A proline set among glycines marks this site on UcpA, an oxidoreductase from Actinomycetes. Its loop leads into a helix, and a 67-residue minibinder is modelled against both.

Target sequence: MPLGTAVIVGVGPGIGLAIAHTFANAGHPVAMLARDEAKLGAYAARFASAGQEVRGYAADAGDPDDLRAAIHRAITELGAPDVLVYNAGVRRRDSPLGGDDQDWAEVTAVNVLGARVAADTVLPELRDGRGSLLFTGGGYALSPSGEYASLSVGKAALRAYVHVLHDQLAGTGVHATSVTITRDIGGGDPRFDPAVLAQAYLDLHNQPASAWQHELMRY

Starting binder: RRRYDYDDDDFFSWFNWLFGPNRDDYSDDDADDMYFTYLDIMSKSPDDWTPEDRMQYLLFQLMAALN

Predicted starting complex, target first:
């Protein structure tokens, strides 16, 4: 009967925190997963002062075993999930040629593989086999940038992964979809205000199955 | 070493809008507190804003406009 946990991977002082804030206000327990344990503690304290059940869980989204363990801890402590939001991402200025191979591996581990790890971990824990798996996409998936080559490749791969996942889960009661954000968040444009964009994630979670689609575009 | 953008890649866009070139005048904790305040205000209908909410919203708009 109570709302199930929203597991949010990739929470810092950007849209990830806005998403956590939005789901907490809607009455979900919230698990905030990120690498910076001190920041998570500070965020959790602010939510606690508002009487909201929001906890931080240190996790490296680029380390599959670490990420799985943190998700399981969150589920154990806050209860079964209704929602996964995968928002973790590495934005690195780089080129399609040259550079450090390890940097490219890190981008791929976080921007692509971590999404699959999180989805695979959360899916069997969804209450009654129903819920939402939501992924933060980016415009570089559609219009790649030579100055953000690894990010562009990663967002394209993520988009394809979510497309395949959506089709796989069709008819099961699980909403797998992306929010593809094509401009900078903030900056005074109300269409890309972090609070407005965060509401889109909650709206997708509450969307009736008859309206579910592979992707929500924000341009 | 790794950067904070690893966990949330849109961090500096909102801060750039609000602070512009003055971002370094604020600690990360102060900037985070301002962001939380902004999110709290924006989560409510304007009809439900306290006088303090309304003043703080106007201050955010003024800060952004002056950058």
């Amino acid at each position: 009967m109570p709302l199930g946990t929203a597991v949010i991977v990739g929470v810092g002082p950007g849209i990830g925190l806005a998403i956590a804030h939005t789901f907490a206000n809607a009455g979900h327990p919230v698990a905030m997963l990120a690498r910076d344990e001190a920041k998570l503690g500070a965020y959790a304290a602010r939510f606690a002062s508002a009487g909201q059940e929001v906890r931080g869980y240190a996790a490296d989204a680029g380390d599959p075993d670490d990420l799985r363990a943190a998700i399981h801890r969150a589920i154990t402590e806050l209860g079964a999930p209704d929602v996964l939001v995968y928002n973790a991402g590495v934005r690195r200025r780089d080129s399609p040629l040259g550079g450090d191979d390890q940097d490219w591996a890190e981008v791929t581990a976080v921007n692509v593989l971590g999404a699959r790890v999180a989805a695979d971990t959360v899916l069997p824990e969804l209450r009654d086999g129903r819920g939402s798996l939501l992924f933060t996409g980016g415009g570089y998936a559609l219009s790649p940038s030579g100055e953000y080559a690894s990010l562009s490749v990663g967002k394209a791969a993520l988009r394809a992964y979510v497309h395949v996942l959506h089709d796989q889960l069709a008819g099961t009661g699980v909403h797998a979809t992306s929010v593809t954000i094509t401009r900078d968040i903030g900056g005074g444009d109300p269409r890309f205000d972090p609070a407005v964009l965060a509401q889109a994630y909650l709206d997708l979670h509450n969307q009736p199955a008859s309206a579910w689609q592979h992707e929500l575009m924000r341009y | 070493r790794r950067r904070y953008d690893y966990d949330d890649d849109d961090f500096f866009s909102w801060f750039n809008w609000l602070f512009g070139p003055n971002r370094d005048d604020y600690s990360d904790d102060d900037a985070d507190d301002m962001y939380f305040t902004y999110l709290d205000i924006m989560s409510k209908s304007p009809d439900d804003w306290t006088p303090e909410d309304r003043m703080q919203y106007l201050l955010f708009q003024l800060m952004a406009a002056l950058n």

All structures and outcomes here are computed, not measured, so real binding may differ. Each step makes substitutions in the working design, the best binder so far, and is judged against it.

## Step 1: D7A+Y35S

Is D7A+Y35S predicted to be neutral for binding?

Result: No, it is highly detrimental, and the model cannot place the binder reliably. Y35, on the binder's second helix, packs against target P13, G14, L17 and P194 and hydrogen-bonds to the G14 backbone. Serine is too short to cover that surface. Binder loop residue D7 only grazes target R35 and G89, so losing the ring is the likelier cause, though the substitutions are not tested separately.

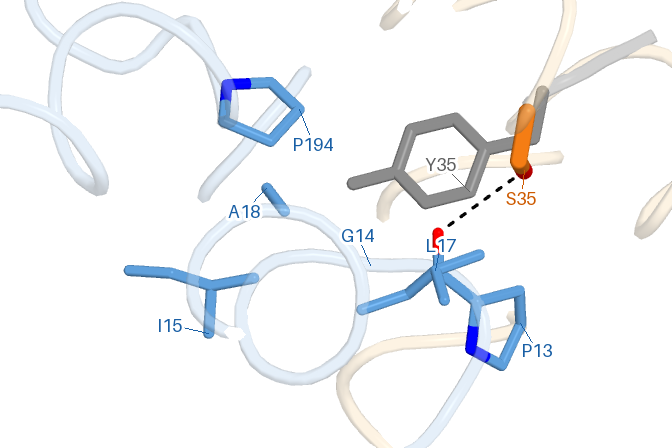
Y35S near target P13, G14, L17 and P194, with the old side chain gray, the new one orange and target residues blue. The close-ups each come from a single predicted structure, whose polar contacts are dashed; the text counts only contacts that most of the models share.

## Step 2: D28I+D29S

Does D28I+D29S improve predicted binding?

Result: No, it is far worse. These second-helix aspartates lie at the fringe of target K39 and R46. I28 stays marginal and S29 makes no steady contact. Elsewhere, binder W14 leaves target P194 and binder W17 leaves target G187 and G188, while binder F12 gains target G186. Removing negative charge near basic residues may hurt, but the local contacts do not explain so large a drop.

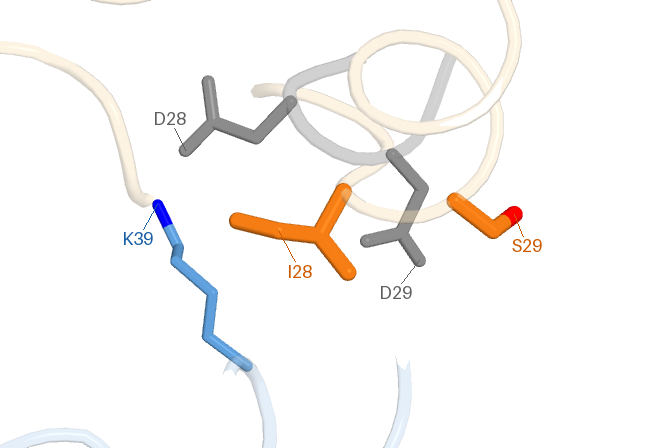
D28I+D29S with target K39.

## Step 3: Y6H+Y38F

Would you expect Y6H+Y38F to loosen the binder's hold?

Result: Yes, the predicted hold loosens sharply, leaving no dependable binding position. Binder loop residue Y6 packs on target R35, V90 and V110 and hydrogen-bonds to target D60. Y38, on the second helix, hydrogen-bonds to target D193. Histidine offers less packing surface and phenylalanine lacks the hydroxyl, so either could be responsible.

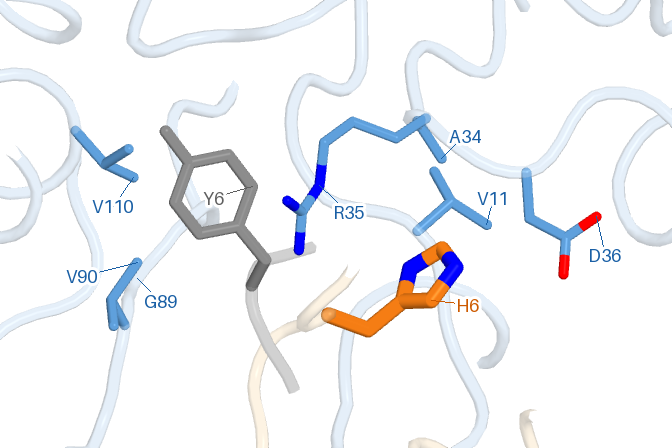
Y6H near target R35, V90 and V110.

## Step 4: D32K+L39Y

In what direction, if any, would D32K+L39Y move predicted binding?

Result: Steeply downward, with no trustworthy arrangement of the complex. Both positions lie on the binder's second helix. D32 forms a salt bridge with target K39, which a lysine would be expected to repel. L39 nestles against target A18, H21 and A195, where tyrosine may be too bulky.

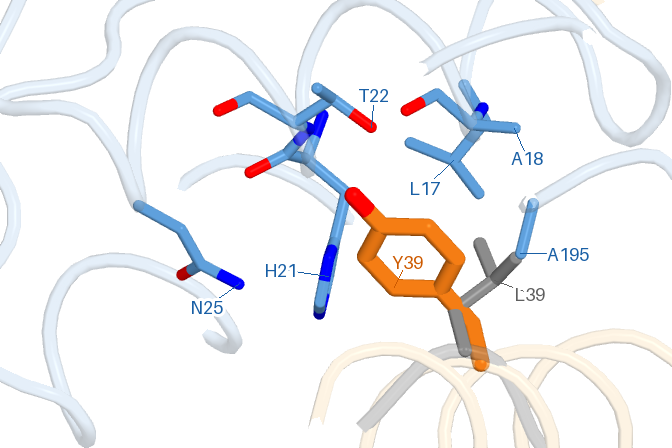
L39Y laid onto the earlier pose, near target A18, H21 and A195.

## Step 5: R2H+L39S

Should R2H+L39S leave predicted binding unchanged?

Result: No, it does great harm, and the binder's placement becomes uncertain. Binder loop residue R2 sits near the like-charged target R92, so histidine might even ease a repulsion. The more plausible cost is L39S, as a small polar side chain would leave the surface around target A18 and A195 unfilled.

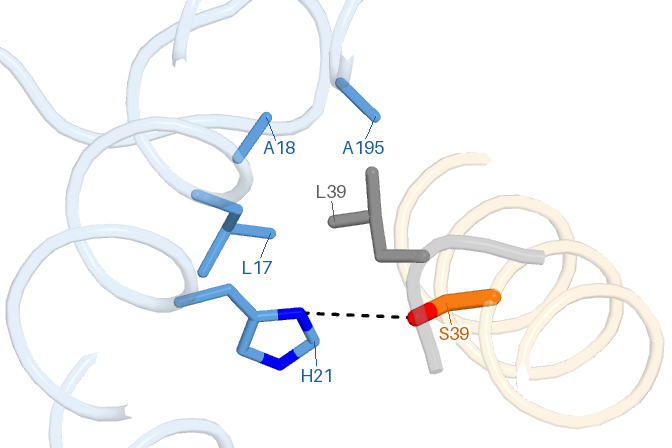
L39S near target L17, A18, H21 and A195.

## Step 6: F11E+L39F

Is the binder predicted to bind better with F11E+L39F?

Result: No, much worse, and the model settles on no clear binding mode. Binder loop residue F11 rests on target P13, a nonpolar contact that glutamate is poorly suited to replace. F39 stays hydrophobic, but its broad, rigid ring may not fit where leucine does.

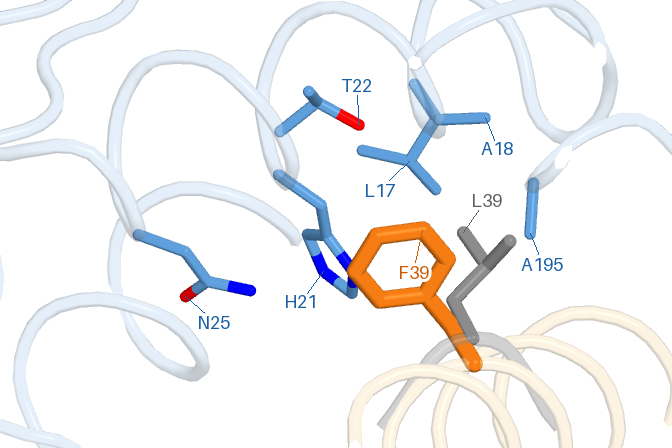
L39F near target A18, H21, T22 and A195.

## Step 7: F11L+L39Y

Would F11L+L39Y be expected to weaken the hold?

Result: Yes, the predicted hold is far weaker, again without a reliable placement. Leucine keeps binder position 11 nonpolar but gives up the flat ring against target P13. L39Y has now fared badly with different partners, which suggests crowding near target A18 and H21 without clearing F11L.

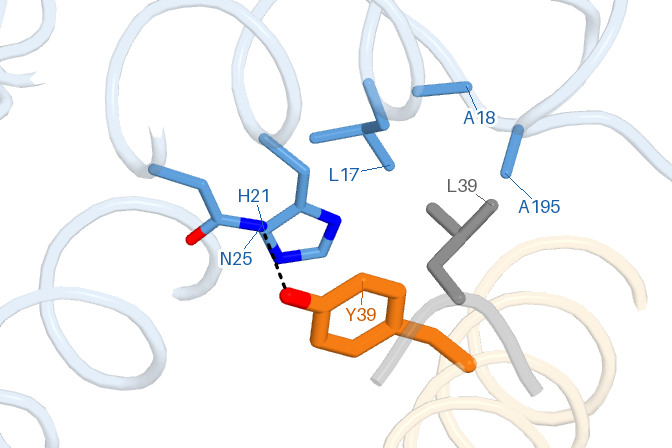
L39Y near target A18, H21, N25 and A195.

## Step 8: Y6I+L39F

Which way, if at all, does Y6I+L39F move predicted binding?

Result: Far downward, and no convincing complex emerges. Isoleucine cannot reproduce binder Y6's hydrogen bond to target D60, and phenylalanine again replaces the leucine facing target A18, H21 and A195. Smaller and larger residues at binder position 39 have both accompanied large losses. This suggests a close fit for leucine, although another substitution is always present.

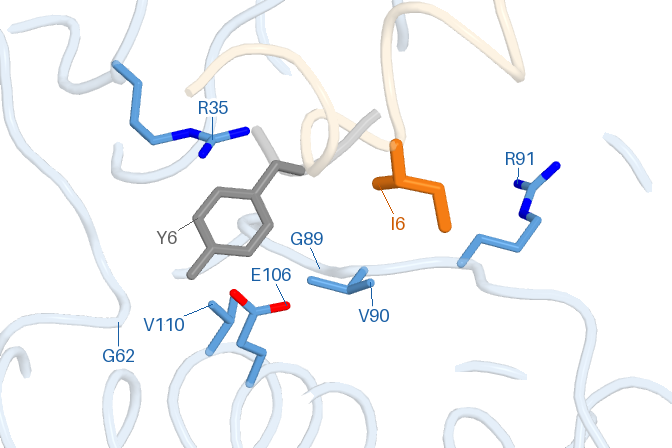
Y6I laid onto the earlier pose, near target R35, V90 and V110.

## Step 9: D10E+F36Y

Is D10E+F36Y a neutral change in the prediction?

Result: No, it is very damaging, and the binder's position is left unresolved. Binder loop residue D10 only brushes target G14, R91 and I185. F36, on the second helix, is surrounded by target L17, H21, Y43, R46 and F47. An added hydroxyl may lack room or a hydrogen-bond partner there, though the longer glutamate could also contribute.

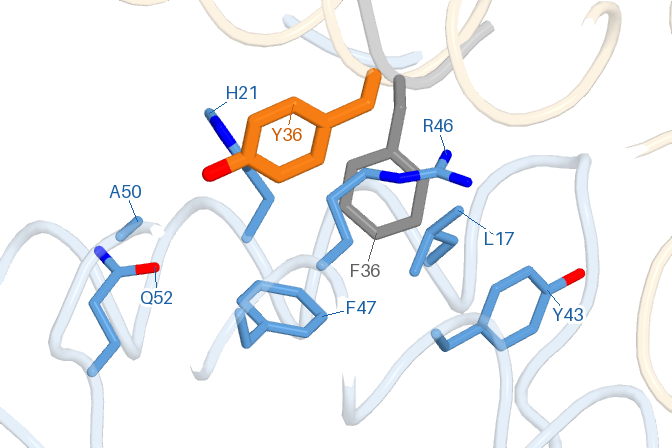
F36Y among target L17, H21, Y43, R46 and F47.

## Step 10: F11Y+D33E

Does F11Y+D33E raise predicted binding?

Result: Yes, it goes up, and this becomes the working design. Where binder F11 lay on target P13, Y11 packs on target R91 and Y140 and forms a backbone-to-backbone hydrogen bond with target I185. E33, on the second helix, keeps the salt bridge to target R46 and now packs against it too, probably through its extra length. Binder F12 gains packing on target I185, and binder D40 gains a salt bridge to R46. Either substitution could account for the improvement.

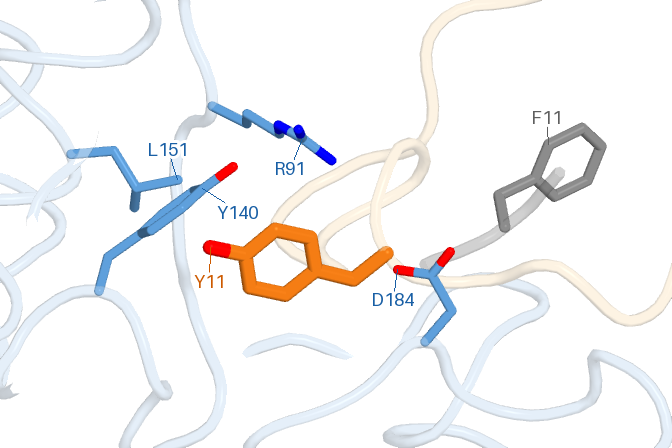
F11Y with the old binder laid onto the new pose, near target R91, Y140, L151 and D184.

## Step 11: D10G+T37I

Would you expect D10G+T37I to loosen the hold?

Result: No, the predicted hold tightens, and both substitutions join the working design. Binder D10 by now packs and forms a salt bridge with target R91, whereas G10 makes no steady contact. On the second helix, I37 is as marginal to target R46 as threonine is. The gains lie elsewhere: binder Y4 packs on target V90 and V110, and binder R2 makes a backbone hydrogen bond to target R35, although binder L39 loses a contact with target L17. Glycine may let the loop settle differently, or isoleucine may steady the helix.

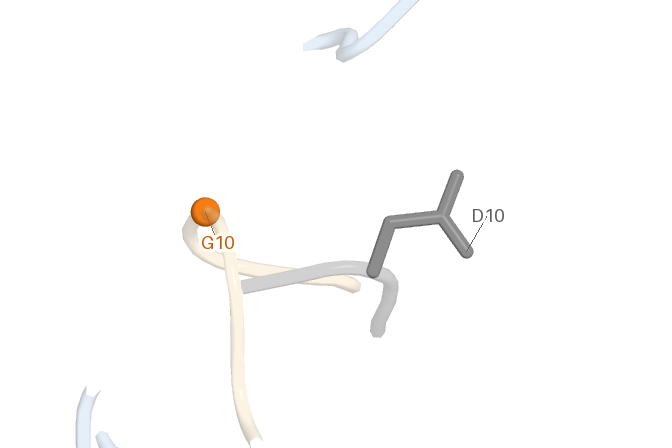
D10G with the old binder laid onto the new pose and no target residue close enough to draw.

## Step 12: F12N+F15L

In what direction, if any, does F12N+F15L shift predicted binding?

Result: Downward. Binder loop residue F12 packs on target G14, I185 and P194, and F15, on the first helix, covers target P13. Neither replacement keeps a steady contact. Binder Y11 and S13 also lose their backbone hydrogen bonds to target I185. New contacts, including binder Y11 on target P13, apparently do not make up for the missing rings.

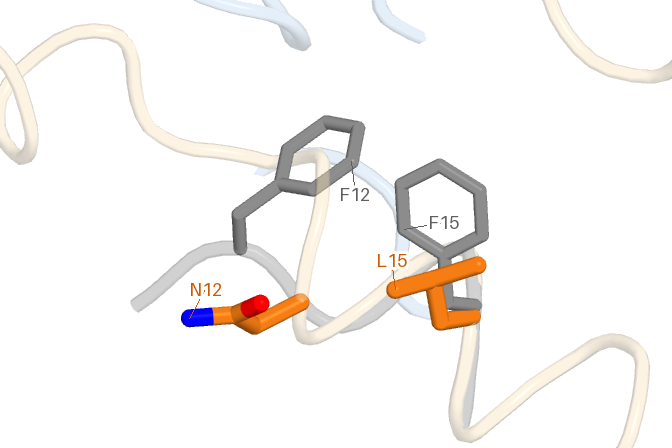
F12N+F15L with the old binder laid onto the new pose and no target residue close enough to draw.

## Step 13: F12N+Y38H

Is F12N+Y38H expected to be neutral for binding?

Result: No, it is predicted to be detrimental. Binder N12 again loses phenylalanine's packing, while H38 keeps the hydrogen bond to target D193 but no longer packs on it. Binder D8 gains contacts with target G14 and I15, yet binder W14 leaves target P194, as in the previous step. The recurrence suggests that F12 helps organize this patch.

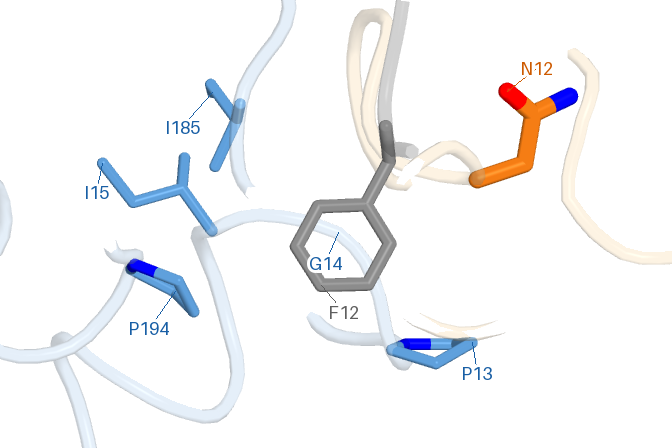
F12N near target P13, G14, I185 and P194.

## Step 14: R2Y+D28E

Does R2Y+D28E make for better predicted binding?

Result: No, it is far worse. Binder R2's backbone hydrogen bond to target R35 disappears, and Y2 finds no steady partner. E28 reaches target K39 to form a salt bridge, and binder S13 gains a hydrogen bond to the target I185 backbone. These contacts do not explain the size of the loss, but they show that a new salt bridge is no guarantee of improvement.

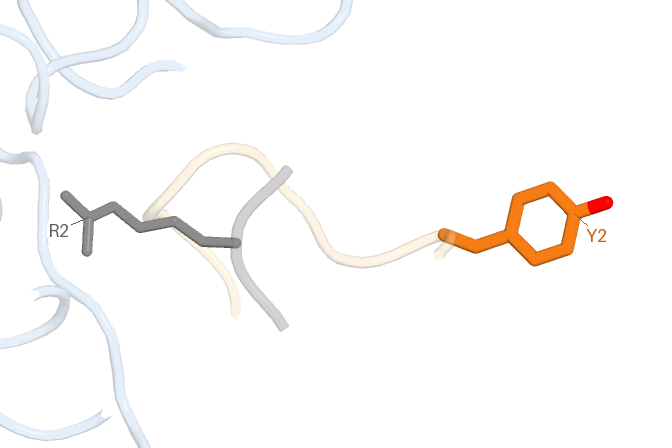
R2Y with the old binder laid onto the new pose and no target residue close enough to draw.

## Step 15: S13P+Y38H

Would S13P+Y38H be expected to slacken the hold?

Result: Yes, the predicted hold loosens, and the binder shifts position. S13, on its first helix, makes a backbone hydrogen bond with target I185. The proline replacing it packs on the target's own P13 instead, and binder Y11 also loses its bond to I185. Proline's rigid ring and missing backbone NH may disrupt this pairing. Binder H38 again keeps only the hydrogen bond to target D193, and new contacts from binder D8 to target A34 and R35 appear not to compensate.

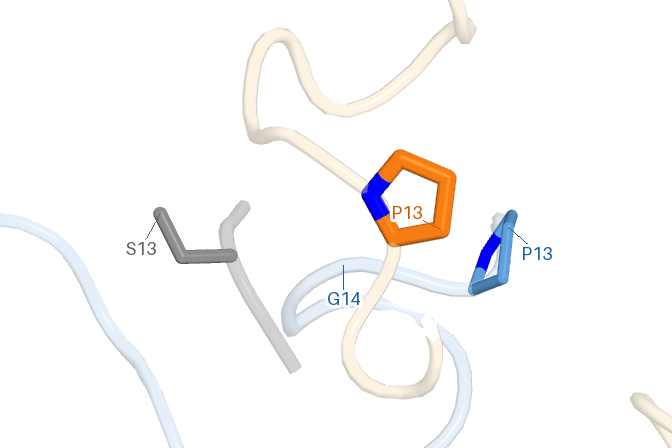
S13P with the old binder laid onto the new pose, near target P13 and G14.

## What this target asks of a binder

The best design comes from step 11 and carries D10G+F11Y+D33E+T37I. It is predicted to bind far better than the start, with a confidently modelled interface.

Final binder: RRRYDYDDDGYFSWFNWLFGPNRDDYSDDDADEMYFIYLDIMSKSPDDWTPEDRMQYLLFQLMAALN

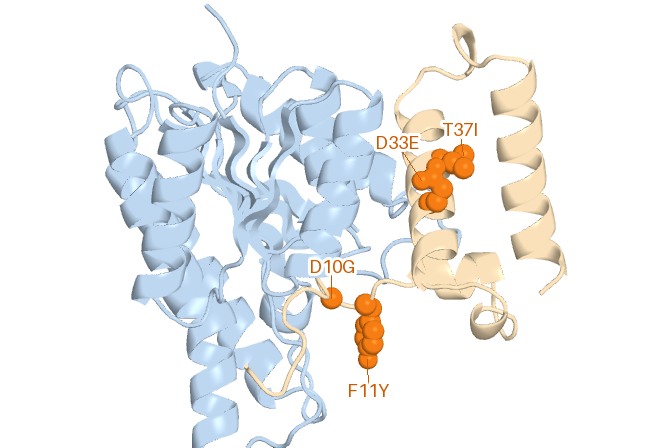
The final complex, with the target pale blue, the binder pale orange and side chains that differ from the start as orange spheres.

Because substitutions come in pairs, each preference is an inference. On the binder's second helix, the predictions favor Y35 over target P13 and G14, F36 among target L17, Y43 and F47, and a medium-sized nonpolar L39 against target A18, H21 and A195. Around this core, they favor acidic residues at binder positions 32, 33 and 40, facing target K39 and R46, and Y38 to both pack and hydrogen-bond with target D193.

Nearer the binder's N-terminus, they favor aromatic F12, W14, F15 and W17 over the target's proline- and glycine-bearing loops, with the backbones of binder Y11 and S13 bonded to target I185. Flexible G10 is compatible with this arrangement, in which binder Y4 covers target V90 and V110, and binder R2 and Y6 hydrogen-bond to target R35.

The predictions argue against resizing binder L39, trading interface rings for smaller side chains, adding a hydroxyl at position 36, placing a positive charge opposite target K39, or putting proline at binder position 13.